# Designing a minibinder against a VapC toxin

The target is a VapC family toxin from a type II toxin-antitoxin system of Brevundimonas sp. Its binding site combines nonpolar helix and loop residues with a few charged side chains.

Target sequence: MSTIILDSNVLLWWMAGEDRLLRTGWIERIDTQPGMSLSVVSPWELWVRVGTGKLVLPPAFDRVLAEARFDLLPISVADGRRAGLLPLLHKDPFDRMIIAQALNRDATVVTGDKDFAQYGVRTILV

Starting binder, 88 residues: DDELRRARRKLWVIVNALFFKLHKIAKENPENREEYREMYEILADVGGGDFSSANLAKLRRLIRFLIKDPEFYELAMKKLDKIEELLQ

Folding the sequences together gives this model.
């Protein structure tokens, strides 16, 4: 049974009904498919963007998140070790943690970022 | 119960999408800020769980105003119709 993890931007696009997800069927697929996982890193990243003035979150964000019933992935010591040791091809510590969590779980990441695959993680590009 | 919960979640996704569309318009037209205030209040009320017939009617008008994509418009109206059906 394969774990599927959403990256932070895909979570945000799903919350917003973004056309790129609508036209691919991912709005409905995320809504109905069992076994979708979300790193605890993603809400953290989005709230950092709010705190720095780069994002305004919508009024039902927390309600949608709570009722979506994602499998929430905590950060383990092994996740931290792998994230810290990833090659410095890039960049964002939030992305590095999601990649590490995926590699440690042999999981697939749903992402719009082609560069995730450079780390050898399986991706579904949206 | 579970049917209502899922229907609420799906409608709240629509509320969140409308918020982003409204916020973009409001940023692009700051001189019209007061006109948008009532729209924000509708989204806050429904986003907070107030599914009164009056608020759902107001939300339906917002969908007509803010959603231009026909496919997304139909999706939004279907979610709203479902919640109204379940609350009868």
């Amino acid at each position: 049974m394969s774990t599927i993890i959403l990256d932070s931007n895909v979570l945000l696009w799903w919350m917003a009904g973004e056309d790129r997800l609508l036209r691919t069927g991912w709005i409905e697929r995320i809504d109905t498919q069992p076994g979708m996982s979300l790193s605890v890193v993603s809400p953290w990243e989005l709230w950092v963007r709010v705190g720095t003035g780069k994002l305004v979150l919508p009024p039902a964000f927390d309600r949608v998140l709570a009722e979506a019933r994602f499998d929430l992935l905590p950060i383990s010591v092994a996740d931290g070790r792998r994230a810290g040791l990833l090659p410095l091809l890039h960049k964002d510590p939030f992305d590095r943690m999601i990649i590490a969590q995926a590699l440690n779980r042999d999981a697939t990441v749903v992402t719009g970022d082609k560069d995730f695959a450079q780390y050898g993680v399986r991706t579904i590009l949206v | 119960d579970d049917e209502l919960r899922r229907a609420r979640r799906k409608l709240w996704v629509i509320v969140n999408a409308l918020f982003f569309k409204l916020h973009k318009i409001a940023k692009e037209n700051p001189e019209n800020r007061e006109e948008y205030r009532e729209m924000y209040e509708i989204l806050a009320d429904v986003g907070g769980g107030d599914f009164s017939s009056a608020n759902l009617a107001k939300l339906r008008r917002l969908i007509r105003f803010l959603i231009k994509d026909p496919e997304f418009y139909e999706l939004a109206m279907k979610k709203l119709d479902k919640i109204e059906e379940l609350l009868q």

All structures and outcomes here are computed predictions, not measurements. Each mutant is built from and compared with the reference, the best design so far.

## R9→Q/N16→F

On the binder's first helix, R9 forms a salt bridge with target D31, while N16 hydrogen-bonds to the backbone of target A60. What happens with glutamine and phenylalanine?

Result: A large predicted loss, with no reliable binding pose. Glutamine lacks the charge and phenylalanine cannot make that side-chain hydrogen bond, so either could be responsible.

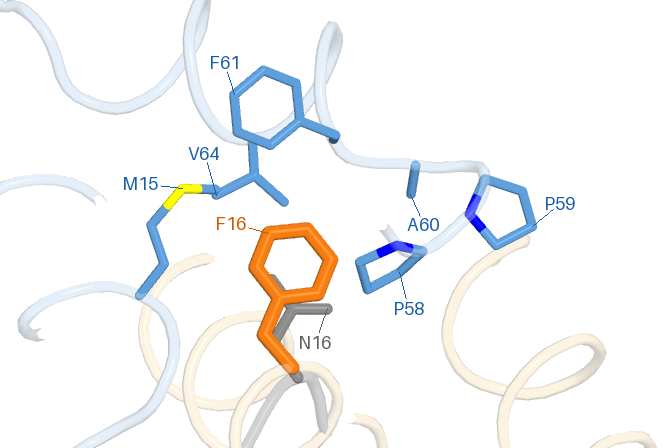
N16→F near target P58 and A60, with the old side chain gray, the new one orange and target residues blue. In every panel, a dashed line is a polar contact in that particular model; the description keeps to bonds found in a majority of the models.

## R9→K/N16→H

Can lysine and histidine take over those same bonds to target D31 and A60?

Result: The modelled interface deteriorates sharply, and its geometry is uncertain. Keeping charge and polarity is not enough, perhaps because side-chain shape also matters.

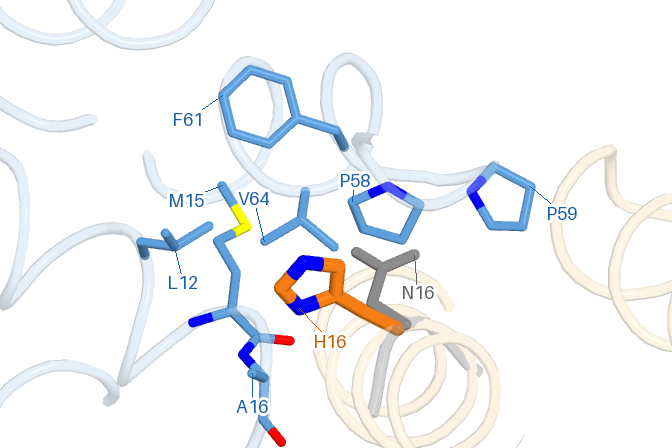
N16→H, overlaid on the reference pose, near target M15 and P58.

## R5→E/K79→R

Binder R5 hydrogen-bonds to the backbone of target E67 and lies against target R69. K79, on the fourth helix, grazes target E28. How do a charge reversal and a conservative swap fare?

Result: The calculation disfavors the pair and finds no dependable pose. Repulsion between the new glutamate and target E67 may contribute.

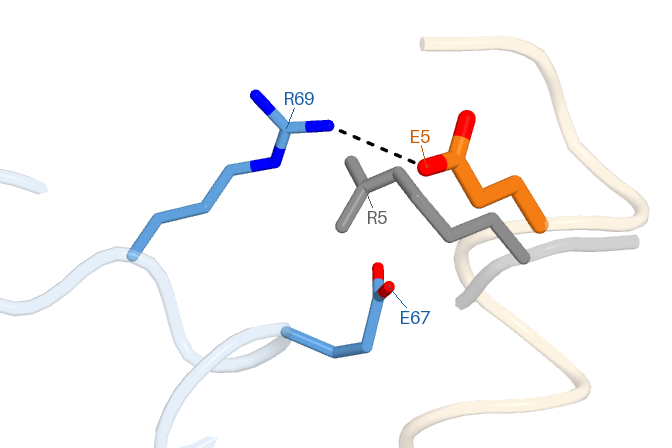
R5→E beside target E67 and R69.

## R8→M/F19→Y

Binder R8 pairs with target E67, and F19 rests on target V56, P58 and P59. What follows from removing a charge and adding a hydroxyl?

Result: A predicted loss. Y19 keeps the ring's contacts, but M8 has no stable partner. Losing its salt bridge may be the cost, although binder R5 forms one instead.

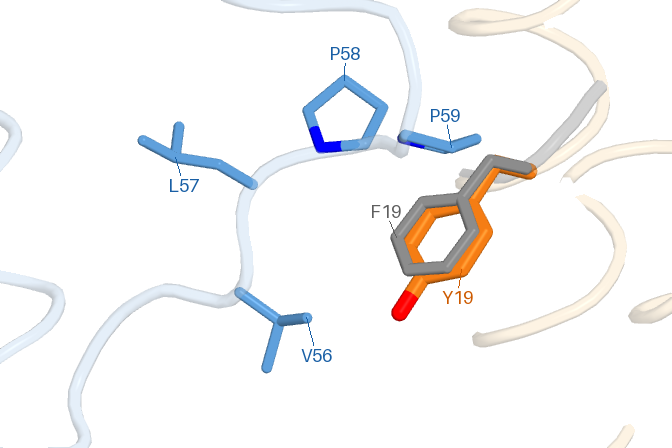
F19→Y against target V56, P58 and P59.

## R5→L

Binder R5 touches both acidic E67 and basic R69 on the target. How does a nonpolar residue do there?

Result: Leucine is predicted to impair binding severely, and the binder cannot be placed with confidence. Arginine's attraction to E67 probably outweighs any repulsion from R69.

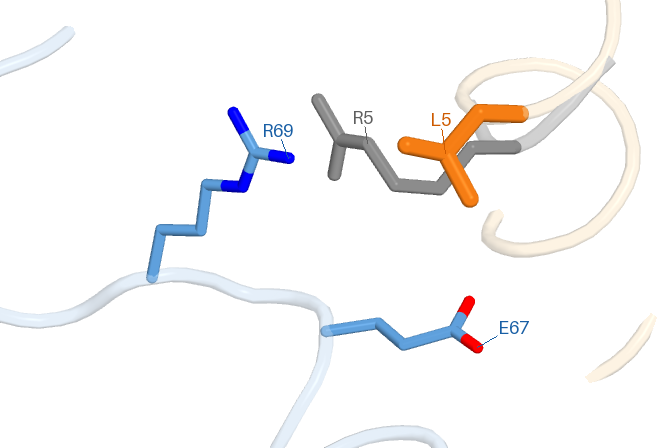
R5→L beside target E67 and R69.

## R5→Y/L43→T

Binder R5 bonds to target E67's backbone, while L43, on the second helix, brushes target P59. What do two hydroxyl-bearing replacements change?

Result: The modelled interface deteriorates. Y5 keeps the backbone bond and T43 stays marginal, but binder R8 and R9 lose interactions with E67, which may explain the decline.

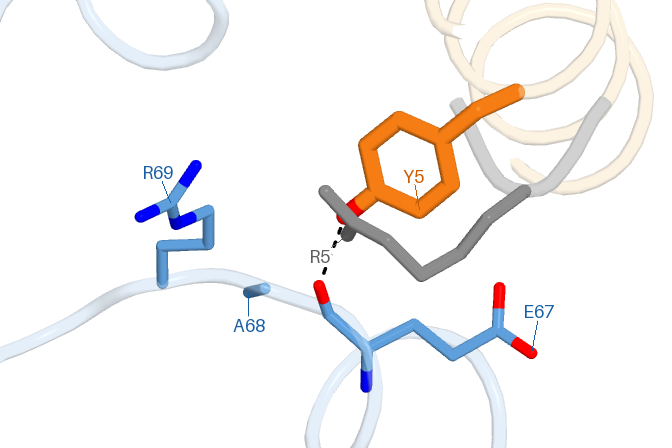
R5→Y near target E67, A68 and R69.

## R8→Y/W12→F

Binder R8 forms a salt bridge with target E67, and W12 lies across target A60, R63 and E67. How do tyrosine and a smaller ring compare?

Result: This mutant is disfavored by the calculation. Y8 makes no lasting contact and F12 no longer reaches E67, so both mutations plausibly loosen the hold on that glutamate.

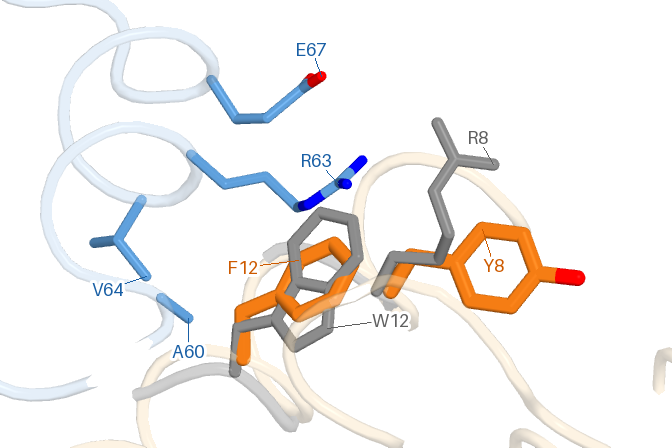
W12→F and R8→Y near target A60, R63 and E67.

## V15→A/L43→K

Binder V15 and L43 both only skim target P59. What if one shrinks and the other gains a charge?

Result: The predicted loss is large, and no trustworthy pose emerges. Such light contacts do not explain it, though packing within the binder might.

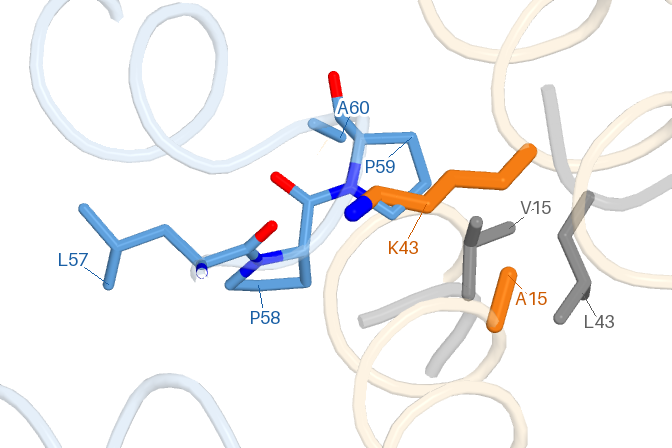
L43→K and V15→A, overlaid on the reference pose, near target P59.

## G48→F/F72→Y

Binder G48, on the second helix, hydrogen-bonds through its backbone to target R63. F72, on the fourth, touches target L22. What does extra bulk do?

Result: The pair is predicted to impair binding, and the pose is unresolved. A ring replacing glycine might obstruct R63, but the hydroxyl cannot be excluded.

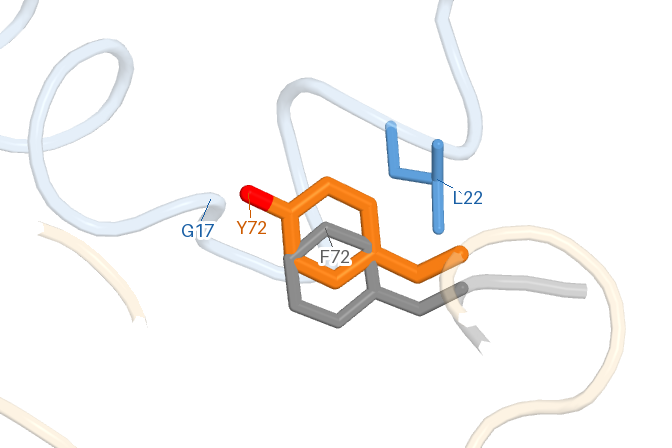
F72→Y near target G17 and L22.

## R9→Y/F20→M

Binder R9 contacts target D31, E67 and A68, while F20 sits on target A16 and P58. What happens when the first gains a ring and the second loses one?

Result: A predicted gain, making this the reference. Y9 hydrogen-bonds to D31 and adds packing on target V64, while M20 keeps both contacts. Binder R5 switches to a salt bridge with target E67. The ring may suit this partly nonpolar patch, but neither mutation is tested alone.

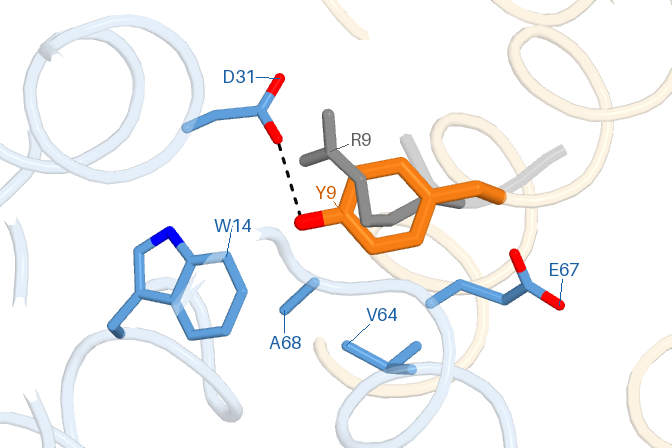
R9→Y among target D31, V64, E67 and A68.

## V15→T/A17→S

Binder V15 is at the edge of target P59, and binder A17 touches target A16. How do small polar residues fare?

Result: The calculation disfavors them. S17 hydrogen-bonds to A16's backbone, while T15 has no steady contact. The new bond may not repay the cost of taking hydroxyls out of water.

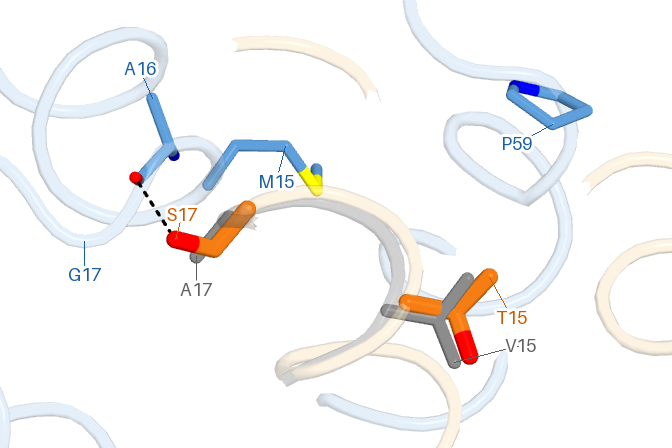
A17→S and V15→T near target A16 and P59.

## Y9→L/F19→Q

Binder Y9 bonds to target D31, and F19 covers the target loop from V56 to P59. What follows from replacing both rings?

Result: The modelled interface deteriorates greatly. L9 still packs but loses the hydrogen bond. Q19 retains only P59, and binder M20 leaves target P58. Uncovering this nonpolar loop is a likely cause.

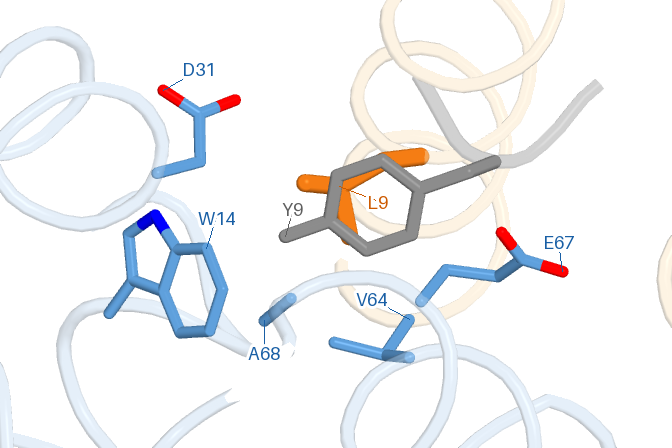
Y9→L among target W14, D31, V64 and E67.

## V15→I/F19→W

Binder V15 grazes target P59, beside the loop contacts of F19. How do larger nonpolar residues compare?

Result: A predicted loss. Neither gains a partner, and binder N16 loses contact with target M15. The bulk may displace neighbors without adding useful packing.

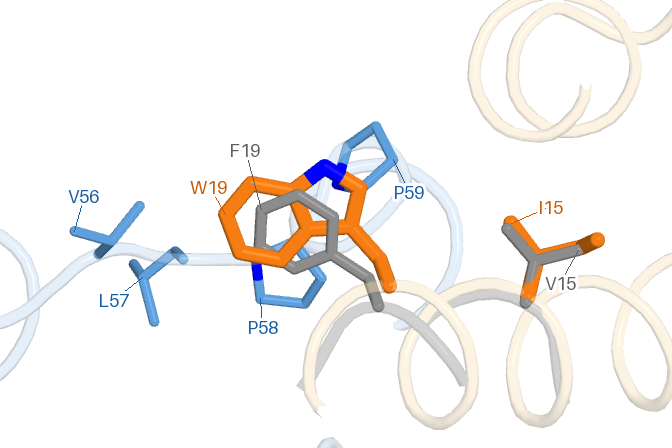
F19→W and V15→I along target V56 to P59.

## M20→L/L43→Y

Binder M20 lies on target A16 and P58, and L43 only brushes target P59. What do a branched chain and a ring do here?

Result: They are predicted to impair binding severely, with no credible pose. Crowding is possible, but the contacts do not identify the cause.

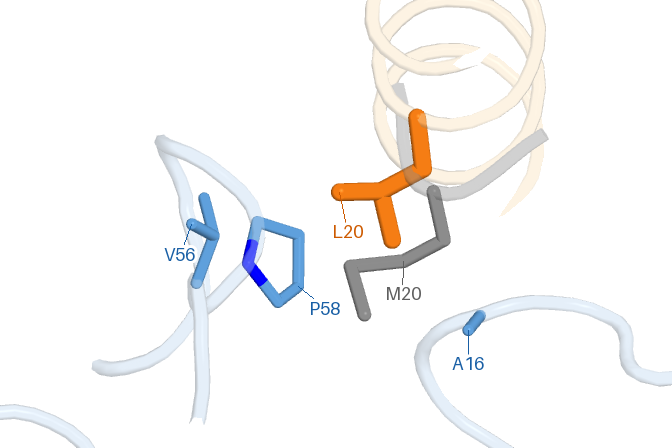
M20→L near target A16, V56 and P58.

## R5→N

In the reference, binder R5 forms a salt bridge with target E67. What happens with a short, neutral amide?

Result: A large predicted loss. N5 has no stable contact, and binder Y9 parts from target D31. As with the other replacements here, arginine's combination of reach and positive charge seems to be missed.

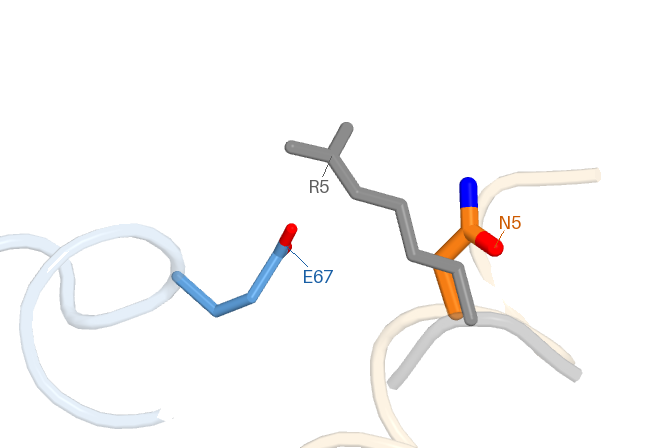
R5→N beside target E67.

## A17→K/I67→V

Binder A17 touches target A16, while binder I67, in a loop, has no consistent target contact. What comes of lengthening one and trimming the other?

Result: The modelled interface improves, and this becomes the reference. K17 reaches target G17, while V67 stays off the interface. Binder G48 regains its bond to target R63, although binder Y9 leaves target D31 and binder F72 leaves target L22. Lysine's reach may help, but an indirect effect of valine remains possible.

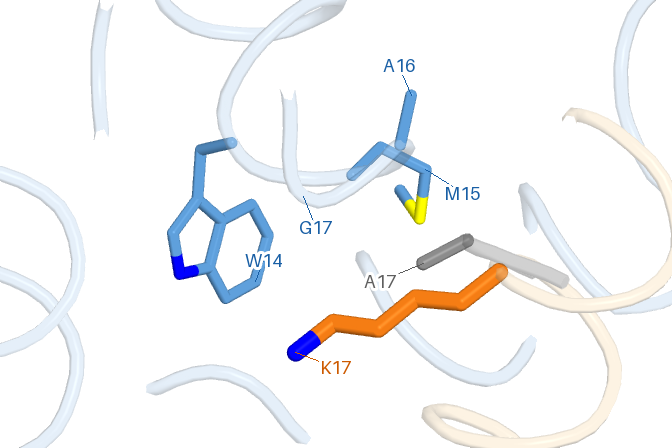
A17→K near target A16 and G17.

## W12→F/H23→K

On the binder's first helix, W12 rests on target A60 and R63, and H23 on target V56. How do phenylalanine and lysine fare?

Result: The calculation strongly disfavors this mutant. F12 keeps both partners, but K23 hardly reaches V56 and binder M20 loses target P58. Weaker loop coverage may be responsible, though the smaller ring could contribute.

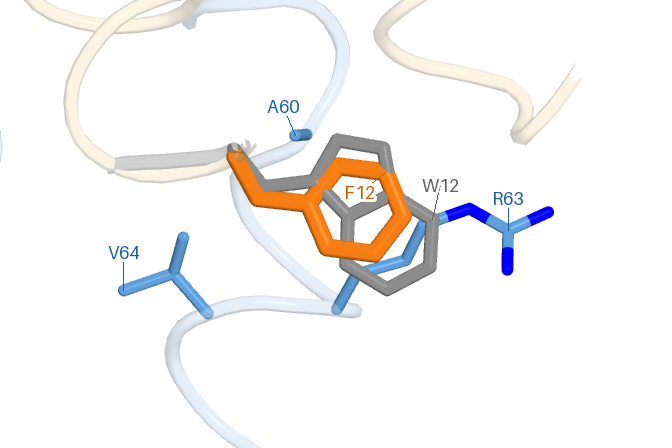
W12→F near target A60, R63 and V64.

## K17→R

Binder K17 touches target G17. What changes with arginine, which has the same charge?

Result: Arginine is predicted to improve binding and is retained. It packs on target A16 and G17, hydrogen-bonds to the backbone of target W14 and forms a salt bridge with target D31. Its broad guanidinium group probably bridges partners that lysine misses.

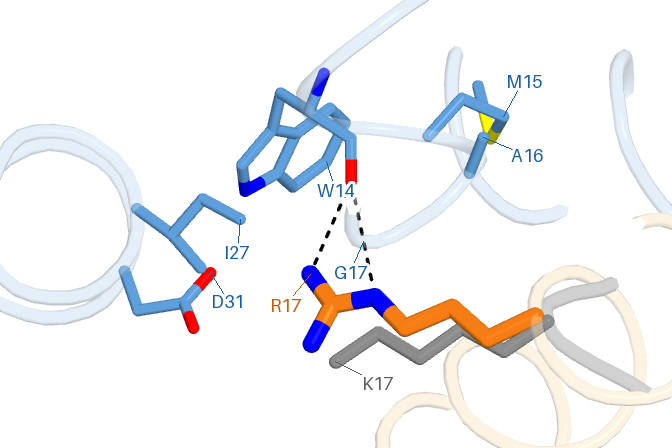
K17→R among target W14, A16, G17 and D31.

## What this target wants

The best design carries R9→Y, A17→R, F20→M and I67→V. Its interface is confidently modelled, and its predicted gain over the start is large.

Final sequence: DDELRRARYKLWVIVNRLFMKLHKIAKENPENREEYREMYEILADVGGGDFSSANLAKLRRLIRFLVKDPEFYELAMKKLDKIEELLQ

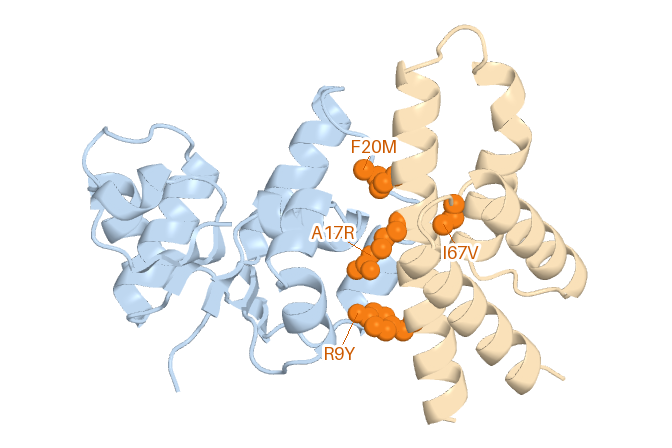
The final complex, with the target pale blue, the binder pale orange and mutated side chains as orange spheres.

The predictions favor a first helix with arginine at binder positions 5 and 17, facing target E67 and D31. Single mutations support both choices.

Evidence for the rest is less direct. The favored binder places aromatic Y9 and small, nonpolar V13 on target V64, broad W12 on target A60 and R63, and N16's amide by the A60 backbone. Binder F19, M20 and H23 cover the target's V56 to P59 loop with rings and a flexible nonpolar chain, while the backbones of binder G47 and G48 engage target R63.

The calculations argue against replacing R5, shrinking W12, or altering N16 or F19, though the last three change only in pairs. Even lightly contacting V15 and L43 are best left alone, since every mutant changing them is predicted to bind less well.